We start with a nanobody resting against a largely helical patch of its target, a DUF1844 domain-containing protein from Desulfovibrionaceae. Binding is assessed here by computation, so every structure and outcome is a prediction rather than a measurement.

The target: MQQPHDTPSSTGNTKDCDCGSGLHDNGGQCLPEVNLSHFVLSLGMTAMFHLGEMPDPQTGSVITDLGLAKHTIDTLSMLKEKTEGNRTPEETKQLENLLFELRMLYVKKSN

The starting nanobody, numbered sequentially along its chain: QVQLQESGGGLVQAGGSLRLSCATSTHTSSYDLMAWFRQAPGKEREFVAVLKVSSGATDYANSVKNRFTISRDNAKNTVYLQMNSLKPEDTAVYYCAAIDDGSVKQDRLDLDNWGQGTQVTVSS

This is the structural model for those sequences.
Amino acid sequence: MQQPHDTPSSTGNTKDCDCGSGLHDNGGQCLPEVNLSHFVLSLGMTAMFHLGEMPDPQTGSVITDLGLAKHTIDTLSMLKEKTEGNRTPEETKQLENLLFELRMLYVKKSN
Amino acid sequence: QVQLQESGGGLVQAGGSLRLSCATSTHTSSYDLMAWFRQAPGKEREFVAVLKVSSGATDYANSVKNRFTISRDNAKNTVYLQMNSLKPEDTAVYYCAAIDDGSVKQDRLDLDNWGQGTQVTVSS
């Protein structure tokens, strides 16, 4: 068909980097930059898996473990507390929105 | 320890309305979420509605969406559940629950912050 499928990579400083935006090439493996937002997103995904909201990307299984979900959500809560006064507005909004959604789901799945 | 007291239940005909109240022993601002659950005889307790205290954002079970409204009174330590267009399927004991923000507690939500329940019976 017609559309070119150029893969314009991020504006990385190396000509051999083919990772997407916000990723780093670490010996042939694309990994996210180390920052608060990516760590928060990773924990949010872990909580979502334990809430039964998505399959585990490695196993394909859907599990529900409310104890692990709560533990992960509480970890995010602790992180929000420990970073108080040391976040960008965007990081603050991300944490607040994520905690809101995760806690709402946790309540909905509790009995 | 927080104590939760539900009230406002009763017998009502289908299509009718009731408003449930949940009085808390501490300011509702002490909690992240306030929620209502219900349990019909022989069934598991199920989620009804939840309110984010700081923002007022709400969410509902699909079975009650557009019929029930959760709200709170900031001047009182009280959360409400307005129930309209009631159906016999809404017959249950209704419980309120509170979740703190986890900053000082490690207790599970469902063990420490339930009320005693109030019976709602909807006749056909």
């Amino acid at each position: 068909m017609q559309q070119p499928h150029d893969t314009p990579s991020s504006t990385g400083n190396t000509k051999d980097c083919d990772c997407g935006s916000g990723l780093h090439d670490n010996g042939g493996q694309c990994l996210p930059e180390v920052n608060l937002s990516h760590f928060v997103l990773s924990l949010g995904m872990t909580a979502m898996f334990h809430l039964g909201e998505m399959p585990d990307p490695q196993t394909g299984s859907v599990i529900t473990d409310l104890g692990l979900a709560k533990h992960t959500i509480d970890t995010l809560s602790m992180l929000k507390e420990k970073t108080e006064g040391n976040r960008t507005p965007e990081e603050t909004k991300q944490l607040e929105n994520l905690l809101f959604e995760l806690r709402m789901l946790y309540v909905k799945k509790s009995n | 320890q927080v104590q939760l007291q539900e009230s406002g239940g009763g017998l009502v005909q289908a299509g009718g309305s009731l408003r449930l109240s949940c009085a808390t022993s501490t300011h509702t601002s002490s909690y992240d979420l306030m929620a209502w659950f219900r349990q019909a005889p022989g069934k598991e307790r199920e989620f009804v509605a939840v309110l984010k205290v700081s923002s007022g954002a709400t969410d509902y079970a699909n079975s009650v969406k557009n019929r029930f409204t959760i709200s709170r009174d900031n001047a009182k330590n009280t959360v409400y559940l307005q129930m309209n267009s009631l159906k016999p399927e809404d017959t249950a004991v209704y419980y309120c629950a509170a979740i703190d923000d986890g900053s000082v507690k490690q207790d599970r939500l469902d063990l420490d912050n339930w009320g005693q329940g109030t019976q709602v019976t909807v006749s056909s």

The binder's Leu33, Phe37, Phe47, Val50 and Ile99 cover a hydrophobic stretch around target Met104 and Val107. On either side, its Asp32 and Asp59 form salt bridges with target Arg103 and Lys108, respectively. All edits are to the binder, and each mutant is built from and compared with the incumbent, the best design so far.

We begin with L33R and D101N. Leu33, in CDR1, lies against target Arg103 and Met104, while Asp101, in CDR3, grazes target Ser77 and Arg103. Predicted binding is reduced, and no reliable pose emerges. Adding a positive charge and removing a negative one beside an arginine may be unfavorable.

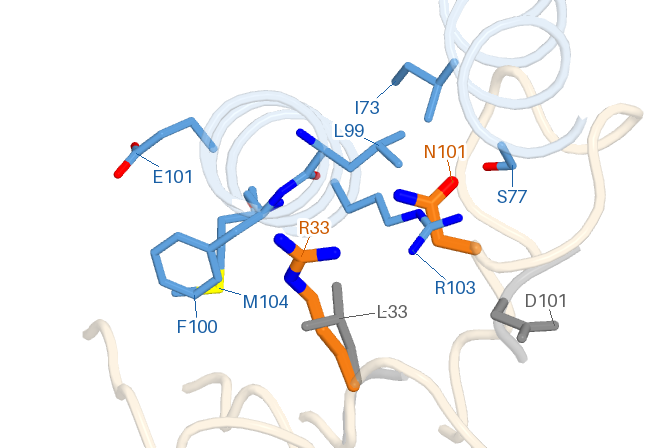
L33R and D101N near target Arg103 and Met104, with old side chains in gray, new ones in orange and target residues in blue. In every panel, a dashed line is a polar contact in that particular model; the text counts only contacts that most of the models share.

Next come A35L and K52W. Ala35, in CDR1, just brushes target Val107; Lys52, in CDR2, rests on target Phe100, close to the like charge of Arg103. The pair is expected to reduce affinity. The pose is uncertain, but there may be too little room for the added bulk.

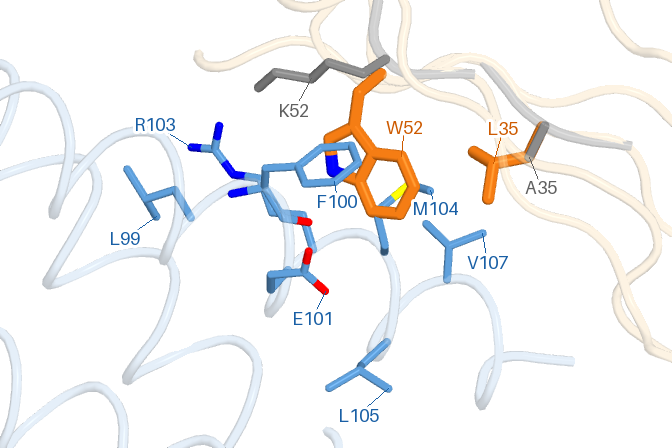
K52W and A35L beside target Phe100, Arg103 and Val107.

Another mutant combines L33P, V50P and S103E. Leu33 and CDR2's Val50 both meet target Met104, and CDR3's Ser103 lightly touches target Glu81. Predicted binding is reduced, with no dependable pose. Prolines could distort the strands that support the hydrophobic contacts, and the glutamate could repel Glu81.

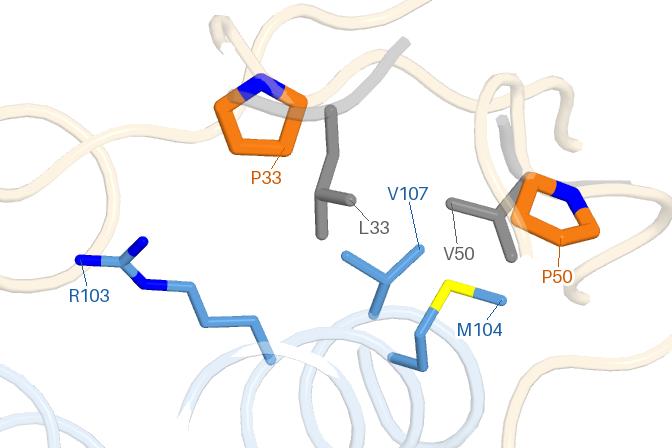
L33P and V50P near target Arg103, Met104 and Val107.

V104H and D110G alter CDR3 residues that have no lasting contact with the target. Here predicted binding is improved, and this mutant becomes the incumbent. Neither new residue makes a steady contact, so the interface does not explain the gain. Perhaps glycine lets the loop settle differently.

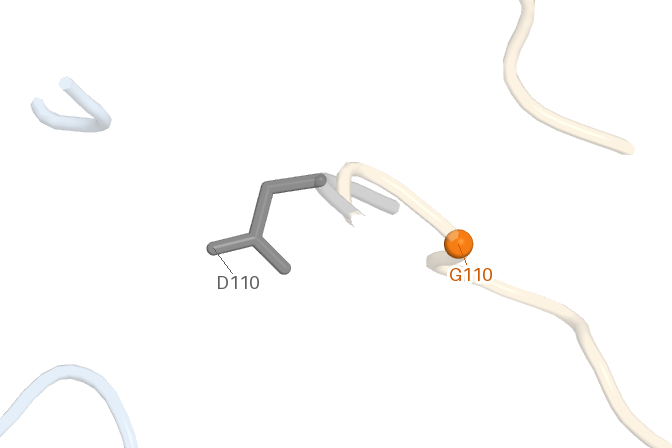
D110G, with no target residue close enough to be drawn.

Now consider D32Y, K52A and S103F. Asp32, in CDR1, pairs with target Arg103, Lys52 lies on target Phe100, and Ser103 at this stage has no regular partner. These edits are expected to enhance affinity, and all are carried forward. Tyr32 hydrogen-bonds to the backbone of target Phe100 and packs against both Phe100 and Arg103. Ala52 still meets Phe100, while Phe103 finds no steady contact. Elsewhere, binder Arg108 lets go of target Asp74 and Glu81, and binder Leu111 leaves target Val107. Aromatic packing and less positive charge near Arg103 plausibly outweigh the lost salt bridges, though no edit is tested alone.

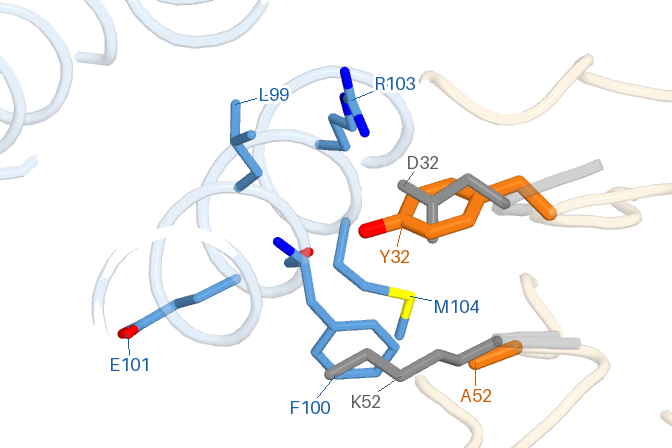
D32Y and K52A around target Phe100 and Arg103.

G102S and D107S change two CDR3 residues, neither consistently touching the target. Predicted binding is sharply reduced. Without a trustworthy pose, we can only suspect an effect on loop shape, since glycine allows bends that other residues resist.

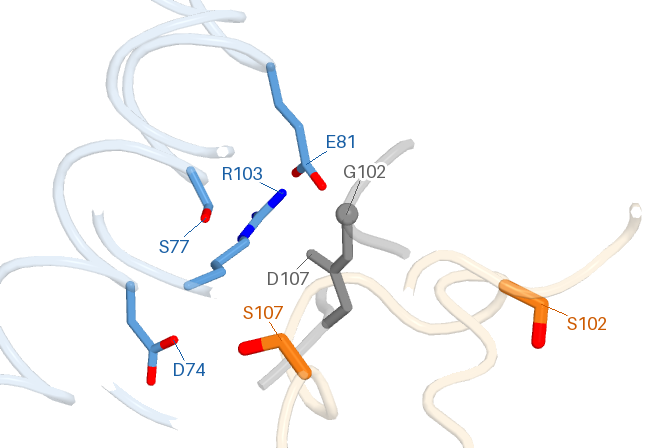
D107S and G102S near target Asp74, Ser77 and Glu81.

The following mutant takes G102S and D107S together with R108K, where CDR3's Arg108 skims target Lys70. Again we expect a large reduction in affinity, and the pose is unresolved. Shortening that positive side chain does not rescue the pair.

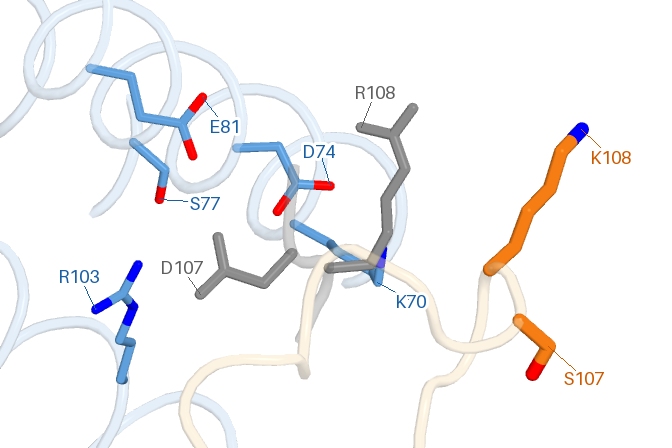
R108K and D107S near target Lys70, Asp74 and Glu81.

D100E, G102S and K105R all fall at CDR3 positions without stable target contacts. Predicted binding is reduced, and the binder cannot be placed with confidence. The charges are conserved, so losing Gly102 is again a suspect.

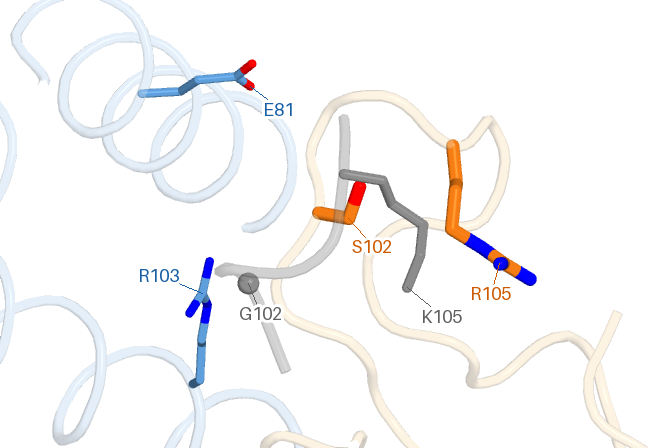
G102S and K105R near target Glu81 and Arg103.

In CDR1, we turn to Y32M and L33I. Tyr32 holds target Phe100 and Arg103, and Leu33 meets Arg103 and Met104. This mutant is expected to reduce affinity and has no convincing pose. Methionine lacks tyrosine's ring and hydroxyl, and isoleucine branches closer to the backbone than leucine, so either could spoil the fit.

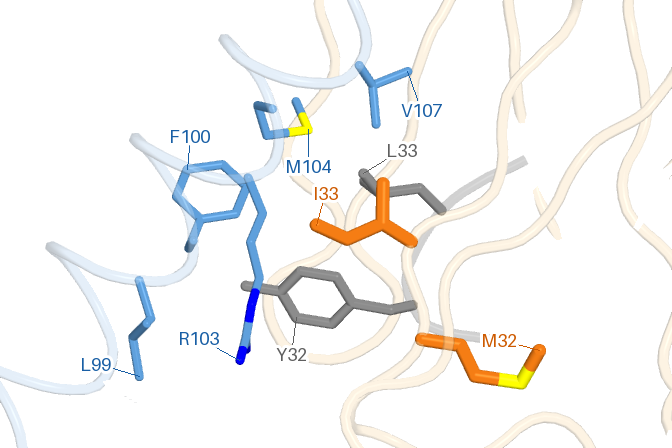
L33I and Y32M beside target Phe100, Arg103 and Met104.

With A35G and F103L, we trim a residue that grazes target Val107 and a CDR3 residue with no steady partner. Predicted binding is greatly reduced. The pose is unclear, and such sparse contacts do not account for so large a loss.

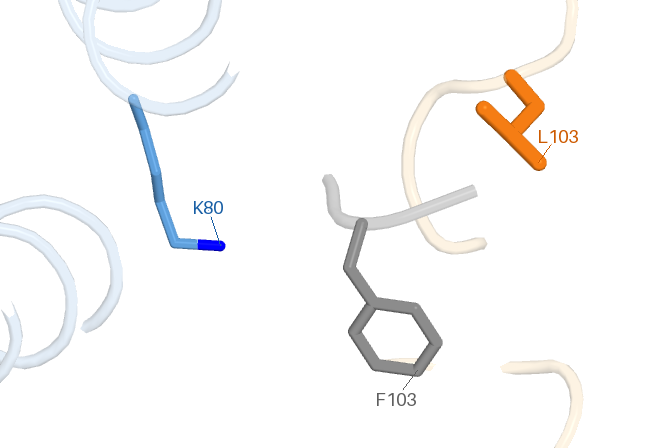
F103L near target Lys80.

Then we have A57R, G102L and D107E. Ala57, in CDR2, sits on target Phe100, while the other two make no persistent contact. A strong reduction in affinity is expected, with no reliable pose. Arginine may crowd Phe100, and once more the loop loses Gly102.

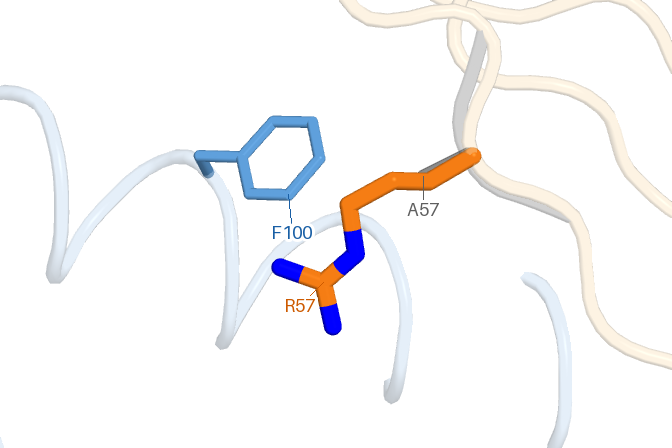
A57R beside target Phe100.

A35Y, R108K and L109I come together. Ala35 and Arg108 lightly touch target Val107 and Lys70, respectively, and CDR3's Leu109 nestles against target Lys70, Arg103 and Tyr106. Predicted binding is markedly reduced, leaving the pose in doubt. Larger and smaller replacements for Ala35 have now both accompanied losses, suggesting that alanine's size suits this spot.

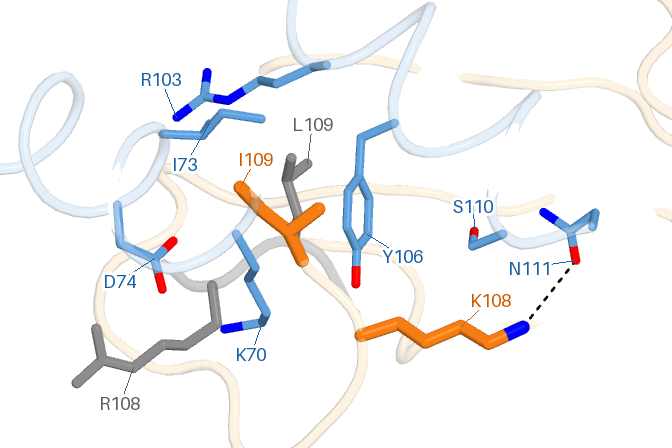
L109I and R108K near target Lys70, Arg103 and Tyr106.

K105R and L109P pair a position without steady contact with that same leucine on target Lys70, Arg103 and Tyr106. Predicted binding is essentially unchanged, so the incumbent stays. Yet the pose shifts. Pro109 meets target Leu66 and Gly67, and binder Phe103 packs on target Lys70 and Tyr106, with a backbone hydrogen bond to Lys70. Arg105 remains unengaged, and Tyr32 loses its hydrogen bond to target Phe100. The gains and losses seem to cancel.

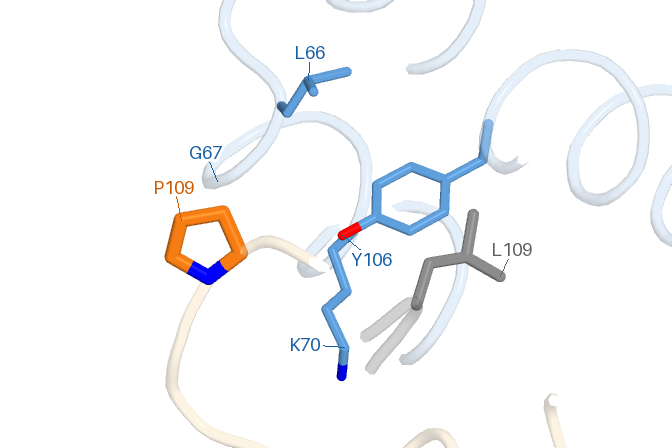
L109P among target Leu66, Gly67, Lys70 and Tyr106.

F103V and D107Y edit CDR3 residues that lack steady contacts in the incumbent. They are expected to reduce affinity substantially, and no pose is secure. Contacts offer no explanation, though both mutants that shrink Phe103 fare poorly.

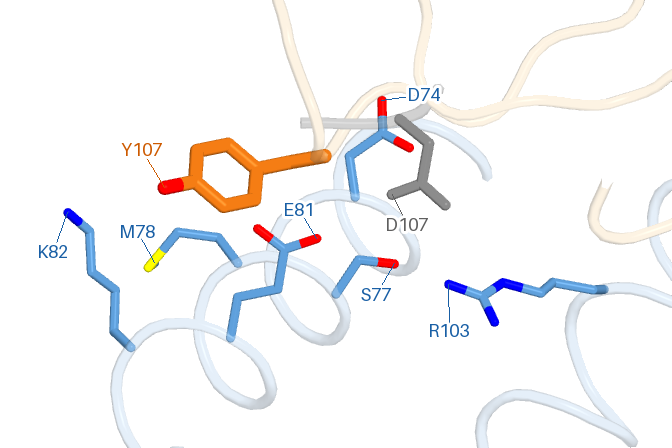
D107Y near target Asp74, Ser77, Met78 and Glu81.

V50G and L109I change the valine on target Met104 and Val107 and the leucine beside target Tyr106. Predicted binding is reduced, without a credible pose. Removing valine's side chain probably leaves a gap over the hydrophobic stretch.

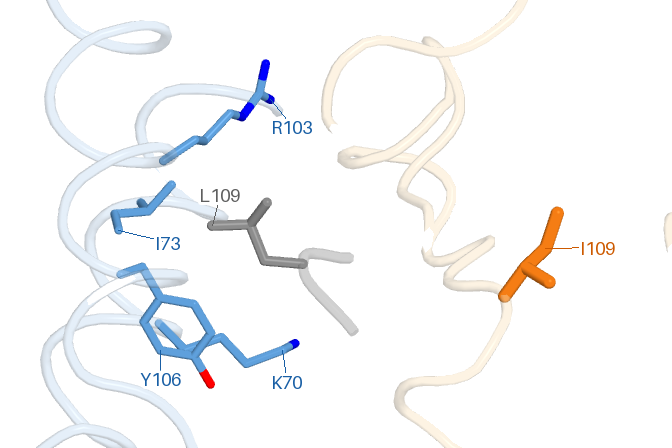
L109I near target Lys70, Arg103 and Tyr106.

Now we combine D107S and L109P. Asp107 has no steady partner, and Leu109 rests on target Lys70, Arg103 and Tyr106. Predicted binding is greatly improved, giving us a new incumbent. Ser107 lies against target His71 and Asp74 and hydrogen-bonds to Asp74. Pro109 sits on target Gly67, and binder Phe103 now reaches target Asp74, Ser77 and Glu81. Proline may reshape the loop, while serine can approach an aspartate that Asp107 would repel. Context appears to matter: D107S accompanies losses when Gly102 is also changed, and L109P brings no gain alongside K105R.

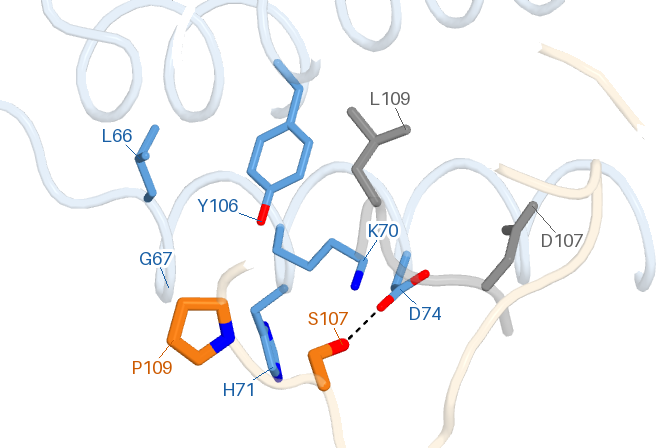
L109P and D107S beside target Gly67, His71 and Asp74.

That mutant is the best overall, carrying D32Y, K52A, S103F, V104H, D107S, L109P and D110G. Its predicted binding is much improved over the start, although the modelled interface is only moderately certain.

The final nanobody: QVQLQESGGGLVQAGGSLRLSCATSTHTSSYYLMAWFRQAPGKEREFVAVLAVSSGATDYANSVKNRFTISRDNAKNTVYLQMNSLKPEDTAVYYCAAIDDGFHKQSRPGLDNWGQGTQVTVSS

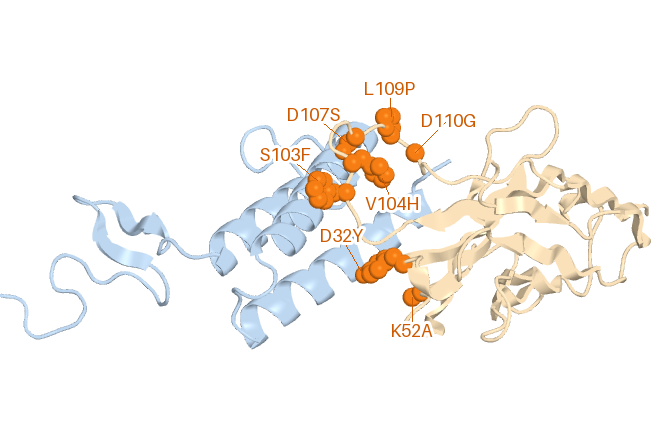
The whole final complex, with the target in pale blue, the binder in pale orange and side chains that differ from the start as orange spheres.

So what does this target want? The predictions favor hydrophobic cover for its Met104 and Val107, supplied by binder Leu33, Phe37, Phe47, Val50 and Ile99. Around target Phe100, they favor an aromatic hydrogen-bond donor at binder position 32 and small side chains at 52 and 57. Acidic residues suit the target's positive charges: binder Asp59 pairs with Lys108, Asp101 with Lys80 and Arg103, and Asp112 with Lys70.

They also favor a CDR3 that lies along the target from Gly67 to Glu81, with an aromatic ring at binder position 103, a small, neutral, polar residue at 107 and proline at 109. In that arrangement, binder His104, Arg108 and Gly110 add hydrogen bonds involving the backbone. The predictions argue against replacing binder Leu33, Ala35, Val50 or Gly102, shrinking Phe103, or bringing positive charge near target Arg103. Because the edits always come in groups, these are inferences about combinations rather than proven effects of single residues.